Antibody replacements against an XRE family regulator

The target is an XRE family transcriptional regulator from Bacillota, or possibly one domain of it. The binder, an antibody Fv, sits on a patch of helices and loops.

Target: MKGTLETIRIAKGYSQSEMARKLEIPTSTYYVYETGKRKVPMDIAEKVSKILGEDINDIFLPATFTVSKTKTNHTA

Starting binder: VH: EVQLQQSGAELVRPGASVKLSCTASGFTSTDNTSHWVKQRPEQGLEWIGRIDLLNGKTRYAPKFQDKATITADTSSNTAYLQLSSLTSEDTAVYYCTRGGESGSDRMAYWGQGTTLTVSS VL: DIQMTQTTSSLSASLGDRVTISCRASQDIYDVLNWYQQKPDGTVKLLIYYANNLRSGVPSRFSGSGSGTDYSLTISNLEQEDIATYFCQQELQYPFTFGGGTKVEIK

A model of the two together, with the target as the first chain:
Amino acid sequence: MKGTLETIRIAKGYSQSEMARKLEIPTSTYYVYETGKRKVPMDIAEKVSKILGEDINDIFLPATFTVSKTKTNHTA
Amino acid sequence: EVQLQQSGAELVRPGASVKLSCTASGFTSTDNTSHWVKQRPEQGLEWIGRIDLLNGKTRYAPKFQDKATITADTSSNTAYLQLSSLTSEDTAVYYCTRGGESGSDRMAYWGQGTTLTVSS
Amino acid sequence: DIQMTQTTSSLSASLGDRVTISCRASQDIYDVLNWYQQKPDGTVKLLIYYANNLRSGVPSRFSGSGSGTDYSLTISNLEQEDIATYFCQQELQYPFTFGGGTKVEIK
């Protein structure tokens, strides 16, 4: 199952190597972060947010946020 | 046919400098890195550093920070390793490597190696 | 720096044997481990990447396993052309580092 970081990266047209280059880390370290095998340090998360132009919470807390937006339409 | 062809063996005196070369052919992308690796029998394999072929940025192992300079000429598909202030500790085989098509830091392709002998 | 250790520097085995080469990292490397083969003539090839992914063109008798700090390369059916020295290498962080190598010889 693709994570939200991976989905946003692909939608923005970046490869994993391009992300790693912008972050100045090995591509494999980016891979480890993107797959969730290792927690993302806050300084890396902030750089990812700037590179992708998305809020940290939208990148790293994806599923709960989407469900909440869907629920608000029932009162209309 | 992907190939990395390295320059020939070198015999040099202590205190001199040397510039080794590595010419790539058969690669269709420059979105990858070129690495240099040193091999001495007692020390095994040591990663010297790498250069990003898209932007020219380098990274070195701390041990080689003041010894090695890695450069590249993308028009000729050639990477270079310059070693300065040579000593007997620099006697080794030096390999160039390059990543695959997916732009990884992985040392997927290796040259044949260049033997450097530093002898008075 | 992440230190990579191959405690066995050489081993001898018969043709057809199952050979296992071990590698230990000084810290978790999250399966970011490569295996290389260096032939006696100096030729180096990448065999396995990310612990257990067989590179295209590498014979299926080679396999990789392990996680965390402990990794292995297995040759299921040793052949003459497998006489070589095998190195593990972590690709997780700079500087990249190699194990000391394990030389495989035929009895």

Numbering runs sequentially along each chain, without an antibody numbering scheme. All structures and outcomes here are computed, and no affinity has been measured. The starting design is the current lead until a variant outranks it.

Trial 1 combines heavy-chain S104Y with light-chain Y30E/Y94A. Ser104 grazes target Thr27, Tyr30 rests against target Val32 and Arg38, and Tyr94 against target Pro26. Does this make the binder stick better?

Prediction: No, much worse. No reliable pose emerges. Losing two aromatic contacts may be costly, but the replacements cannot be judged separately.

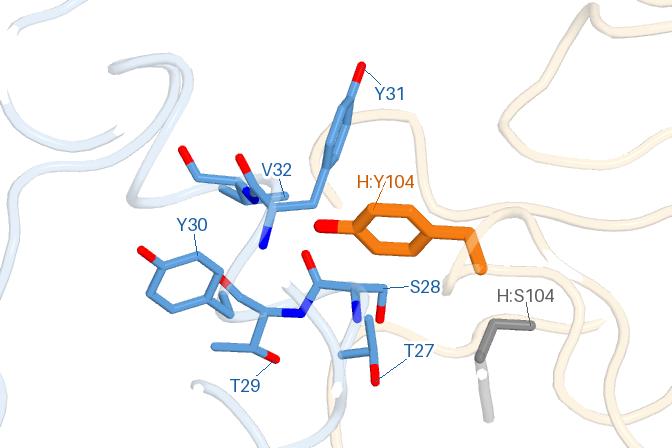
Heavy-chain S104Y overlaid on the earlier pose near target Thr27, Ser28 and Tyr31, with the old side chain gray, the new orange and target residues blue. Dashes in these pictures mark polar contacts in a single prediction; the description keeps to bonds found in a majority of the models.

Trial 2 makes heavy-chain S102D/S104Y and light-chain L92Y. Ser102 has no steady partner, Ser104 skims target Thr27, and Leu92 hydrogen-bonds through its backbone to target Thr29. What is the effect on binding?

Prediction: Positive, and all three carry forward. Tyr104 hydrogen-bonds to target Gln16 and packs against Thr27, Ser28 and Tyr31, as light-chain Tyr50 loses its packing on the last two. Tyr92 keeps the backbone bond, covers target Thr29 and Val32, and hydrogen-bonds to Arg38. Asp102 finds no partner, so the tyrosines, offering both rings and hydroxyls, are the likelier contributors.

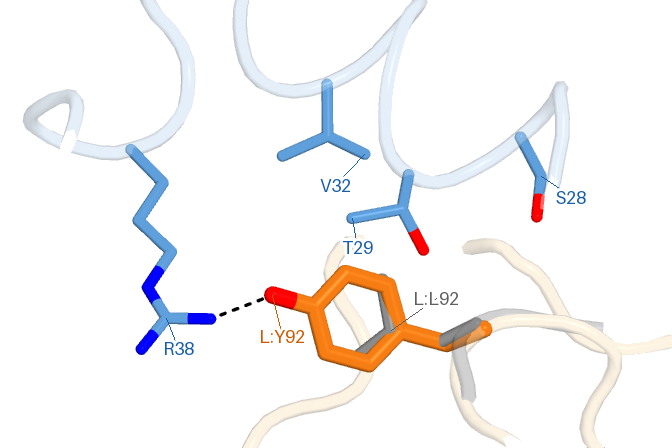
Light-chain L92Y beside target Thr29, Val32 and Arg38.

Trial 3 pairs heavy-chain D102N with light-chain Q93E. Asp102 makes no lasting contact, and Gln93 brushes target Pro26. Is this a better binder?

Prediction: No, a much worse one. Both positions keep their marginal roles, and light-chain Tyr50 even regains its packing. The contacts do not explain the drop.

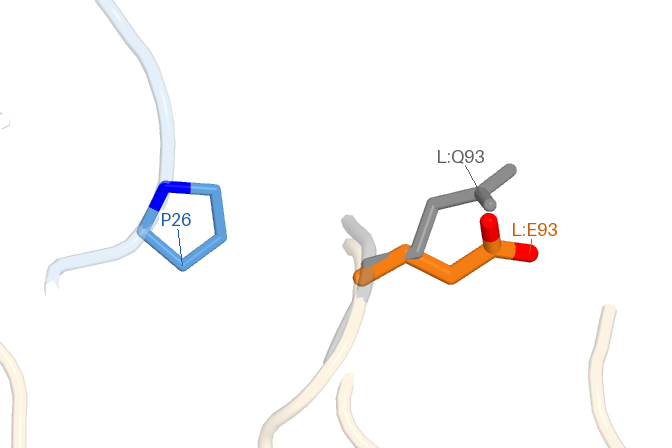
Light-chain Q93E beside target Pro26.

Trial 4 makes heavy-chain D31W/N55W/Y104E. Asp31 hydrogen-bonds to target Ser17 and forms a salt bridge with Arg21, which Asn55 grazes. Tyr104 engages target Gln16, Thr27, Ser28 and Tyr31. Does the binder hold on better?

Prediction: No, binding falls sharply. Trp31 has no steady contact, Trp55 adds nothing, and Glu104 offers only a hydrogen bond to target Ser17. Target Arg21 loses heavy-chain Leu54's packing and now lies near heavy-chain Arg50. Lost packing and charge repulsion probably both hurt.

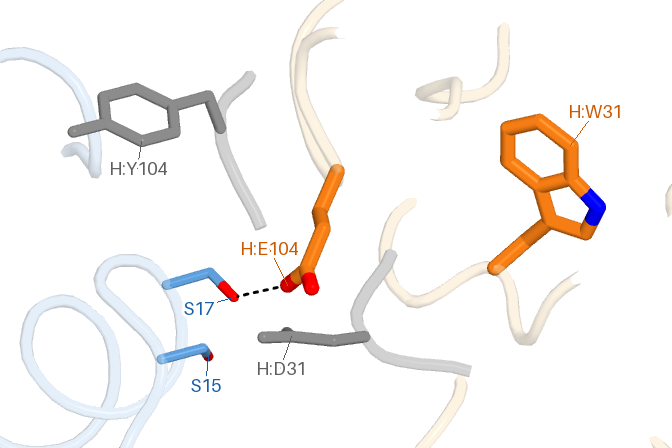
Heavy-chain Y104E and D31W near target Ser15 and Ser17, with the old binder overlaid on the new pose.

Trial 5 combines heavy-chain D31N/G103V with light-chain F96L. Asp31 engages target Ser17 and Arg21, Gly103's backbone bonds to target Thr27, and Phe96 lies against target Pro26. What happens to binding?

Prediction: The effect is strongly negative, and the model cannot place the binder with confidence. Asparagine gives up a charge, valine may crowd the loop, and leucine removes a ring. Any could be responsible.

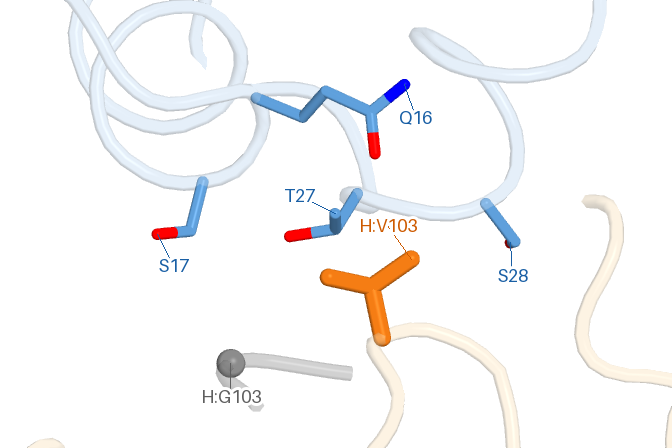
Heavy-chain G103V overlaid on the earlier pose near target Gln16, Ser17, Thr27 and Ser28.

Trial 6 makes heavy-chain R59N/G103P and light-chain Y30S. Arg59 hydrogen-bonds to target Glu24's backbone, Gly103 to target Thr27, and Tyr30 covers target Val32 and Arg38. Do these make a better binder?

Prediction: No, a far worse one, without a dependable pose. Proline restricts the backbone and lacks an amide hydrogen, while the other replacements shorten contacting side chains. The damage may be shared.

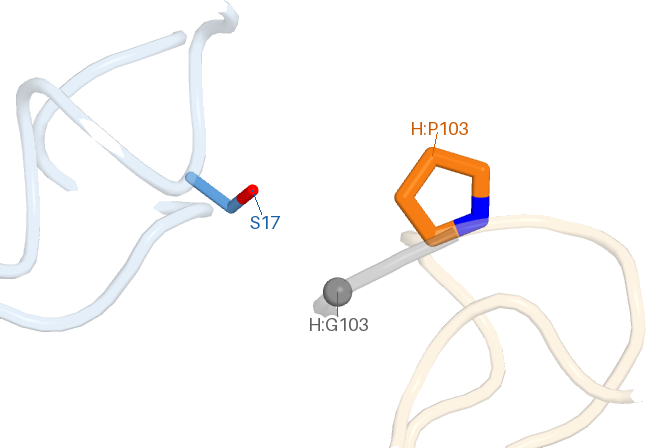
Heavy-chain G103P overlaid on the earlier pose near target Ser17.

Trial 7 pairs heavy-chain T33F with light-chain Y30E. Thr33 has no regular target contact, while Tyr30 leans on target Val32 and Arg38. Does the binder stick better?

Prediction: No, much worse, and its placement is uncertain. A bulky phenylalanine might disturb the neighboring loops, but its effect cannot be separated from the glutamate's.

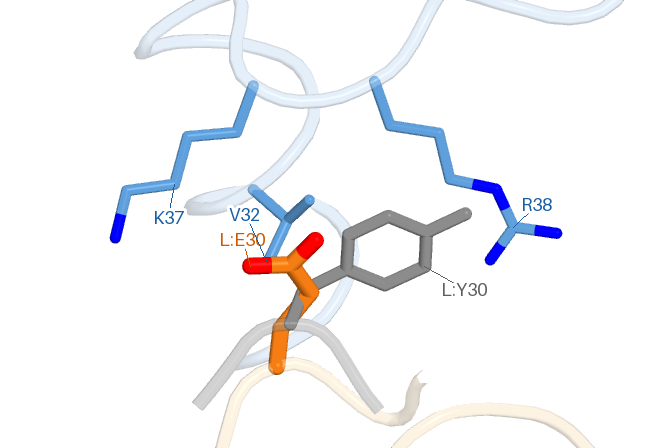
Light-chain Y30E with target Val32, Lys37 and Arg38.

Trial 8 pairs heavy-chain G100D with light-chain Y30E. Gly100 has no steady partner, and Tyr30 still packs against target Val32 and Arg38. What is the effect on binding?

Prediction: Positive, and both join the current lead. The pose shifts. Glu30 forms a salt bridge with target Arg38, while Asp100 only skims target Ser17. Heavy-chain Tyr104 leaves target Gln16 for Ser17 and Arg21, and heavy-chain Gly103 loses its bond to target Thr27. Charge pairing plausibly helps, but Y30E also appears in two much weaker variants, so its value seems to depend on the accompanying replacements.

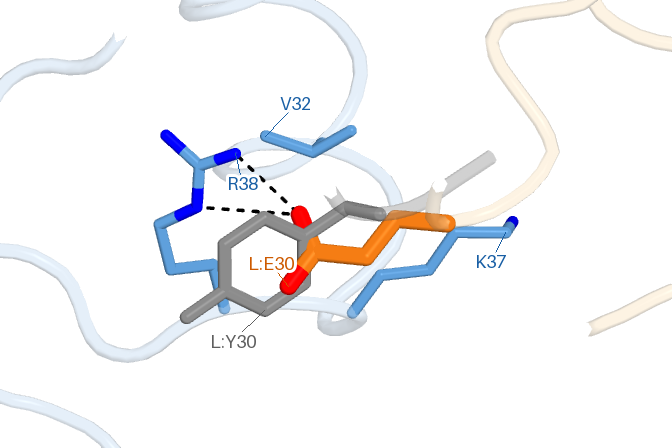
Light-chain Y30E with target Val32, Lys37 and Arg38.

Trial 9 makes heavy-chain D31I and light-chain Y50R. Asp31 packs and pairs charges with target Arg21. Tyr50 now covers target Thr27, Ser28 and Tyr31 and bonds to Ser28's backbone. Is the binder better?

Prediction: No, far worse. The pose moves, leaving Ile31 a backbone bond to target Arg21 and Arg50 only target Tyr31. Heavy-chain Lys57 and Arg59 reach target Glu24, but light-chain Glu30 and Asp31 lose target Arg38 and Lys37. Arginine probably substitutes poorly for a ring on this uncharged patch, though D31I may contribute.

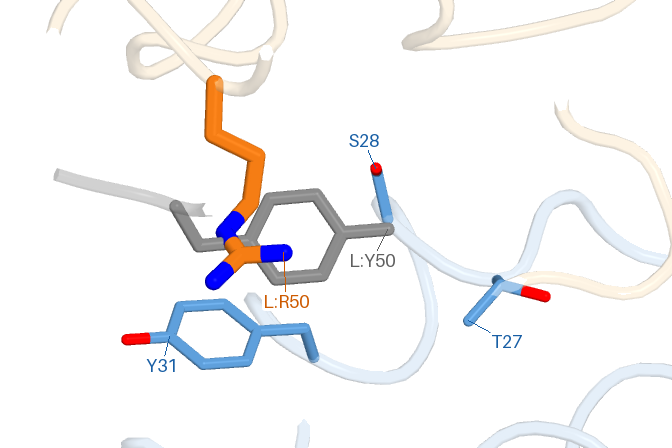
Light-chain Y50R beside target Thr27, Ser28 and Tyr31.

Trial 10 makes heavy-chain G103S/D105S. Gly103 brushes target Ser17 and Thr27, and Asp105 hydrogen-bonds to both the backbone and side chain of that threonine. Does binding improve?

Prediction: No, it worsens greatly, with no trustworthy pose. Serine may be too short to reproduce aspartate's bonds, or position 103 may lack room for a side chain.

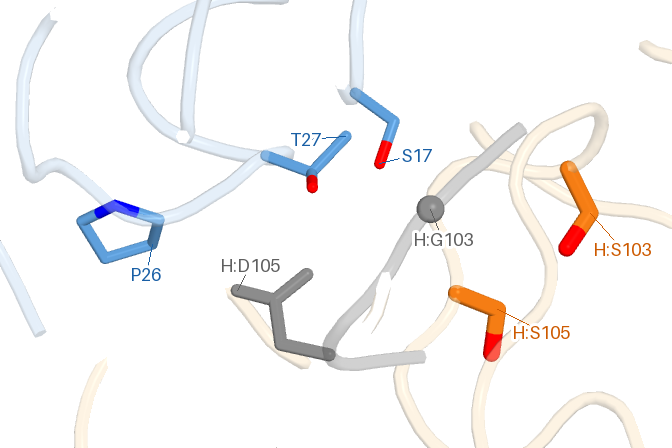
Heavy-chain D105S and G103S overlaid on the earlier pose near target Ser17, Pro26 and Thr27.

Trial 11 combines heavy-chain G103N/D105N with light-chain Y92F. Gly103 grazes target Ser17 and Thr27, Asp105 bonds to Thr27, and Tyr92 now only skims target Arg38, Thr75 and Ala76. What is the effect?

Prediction: Strongly negative, with no settled pose. Asparagine keeps aspartate's size, so charge may matter at 105. However, every variant replacing Gly103 has fared badly, and that alone could account for it.

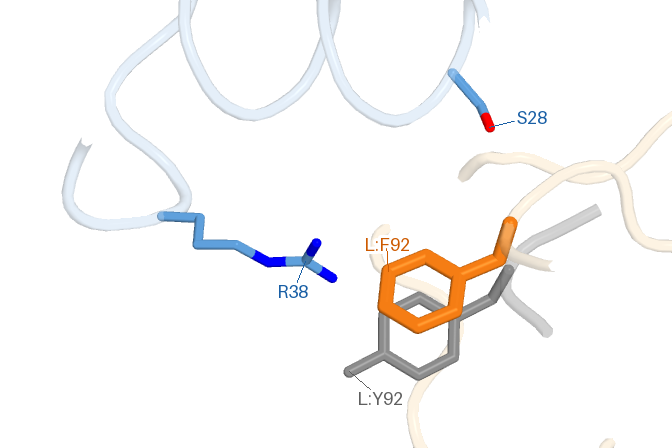
Light-chain Y92F with target Ser28 and Arg38.

Trial 12 makes heavy-chain Y104V and light-chain E30D/F96Y. Tyr104 packs against target Ala20 and Arg21 and bonds to Ser17 and Ile25. Glu30 pairs with target Arg38, and Phe96 no longer has a steady contact. Is this a better binder?

Prediction: No, a much worse one that cannot be positioned reliably. Valine has no polar side-chain group, and the shorter aspartate may miss the arginine, but neither explanation is isolated.

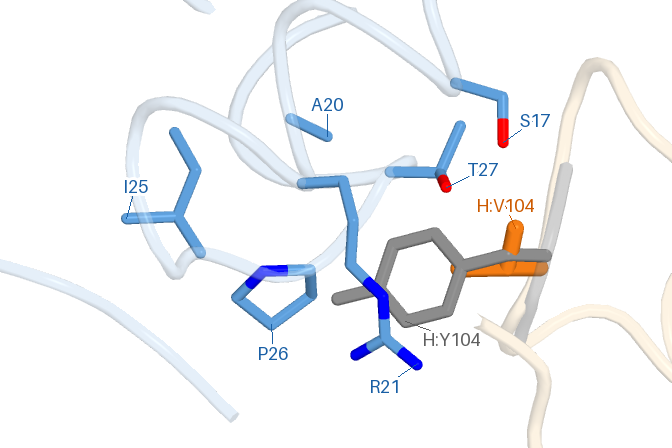
Heavy-chain Y104V overlaid on the earlier pose near target Ser17, Ala20, Arg21 and Ile25.

Trial 13 pairs heavy-chain D52F with light-chain Y94R. Asp52 forms a salt bridge with target Arg21, and Tyr94 rests on target Ala76. Does the binder grip better?

Prediction: No, much worse. It docks differently, with Phe52 against target Ile10 and Ala11 and Arg94 paired with target Glu18. Removing the acidic partner of target Arg21 may release the original pose.

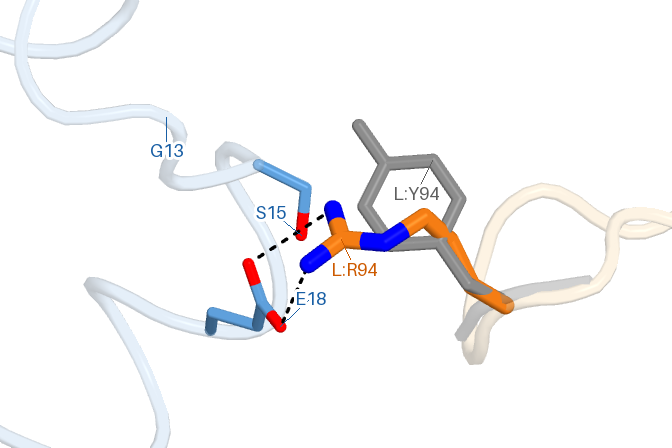
Light-chain Y94R near target Gly13, Ser15 and Glu18, with the old binder overlaid on the new pose.

Trial 14 pairs heavy-chain Y104N with light-chain Y94R. Tyr104 contacts target Ser17, Ala20, Arg21 and Ile25, while Tyr94 meets target Ala76. What is the effect on binding?

Prediction: Neutral, so the current lead stays. Asn104 keeps the backbone bond to target Ser17 and adds another hydrogen bond there. Arg94 bonds to the backbone of target Thr75 and Ala76 and packs on the latter. These bonds may offset the lost ring. Y94R is tolerated here, which points toward D52F as the problem in trial 13.

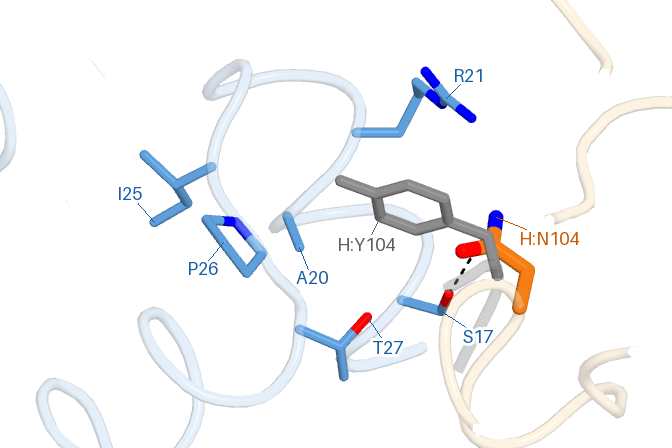
Heavy-chain Y104N beside target Ser17, Ala20, Arg21 and Ile25.

Trial 15 makes heavy-chain N32D and light-chain Y92G. Asn32 grazes target Arg21, and Tyr92 brushes target Arg38, Thr75 and Ala76. Does this make a better binder?

Prediction: Yes, it does, and both are kept. Asp32 still only grazes target Arg21, and Gly92 has no steady contact. Heavy-chain Asp31 exchanges its packing and salt bridge with that arginine for a backbone bond. Extra negative charge or reduced crowding might help, but the contacts offer no clear explanation.

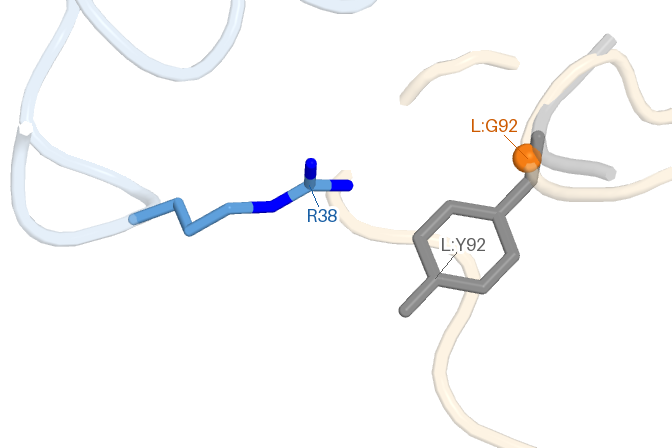
Light-chain Y92G with target Arg38.

This last variant is the best overall, with a confidently modelled interface and far better predicted binding than the start. It carries heavy-chain N32D/G100D/S102D/S104Y and light-chain Y30E/Y92G.

Final binder: VH: EVQLQQSGAELVRPGASVKLSCTASGFTSTDDTSHWVKQRPEQGLEWIGRIDLLNGKTRYAPKFQDKATITADTSSNTAYLQLSSLTSEDTAVYYCTRGDEDGYDRMAYWGQGTTLTVSS VL: DIQMTQTTSSLSASLGDRVTISCRASQDIEDVLNWYQQKPDGTVKLLIYYANNLRSGVPSRFSGSGSGTDYSLTISNLEQEDIATYFCQQEGQYPFTFGGGTKVEIK

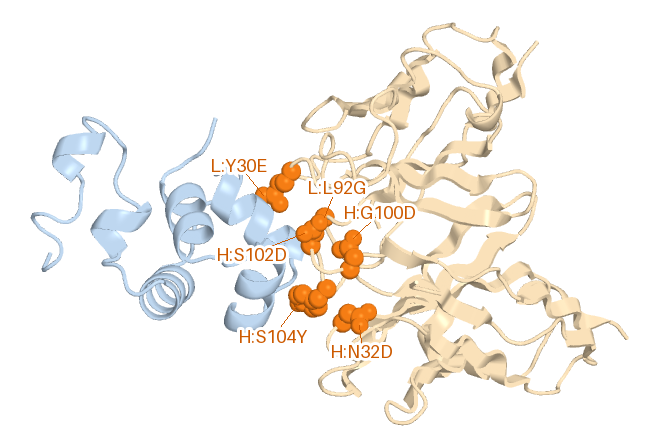
The final complex, with the target pale blue, the binder pale orange and side chains that differ from the start as orange spheres.

The predictions favor acidic side chains facing this target's basic residues: heavy-chain Asp52 at Arg21, light-chain Glu30 at Arg38 and light-chain Asp31 at Lys37. Heavy-chain Asp31 and Leu54 further surround Arg21, through a backbone bond and nonpolar packing.

Between these charges, they favor packing combined with hydrogen bonds. Light-chain Tyr50 covers target Thr27, Ser28 and Tyr31, with light-chain Val32 and Glu91 also against Ser28. Heavy-chain Asp105 bonds to target Thr27, and heavy-chain Tyr104 spans target Ser17, Ala20, Arg21 and Ile25. Asparagine also serves at 104 alongside light-chain Y94R, and light-chain position 92 needs no large side chain in the final pose.

The predictions argue against replacing heavy-chain Gly103, removing heavy-chain Asp31, Asp52 or Asp105, or putting arginine at light-chain position 50. Each warning comes from combined replacements, so it is an inference about the individual position.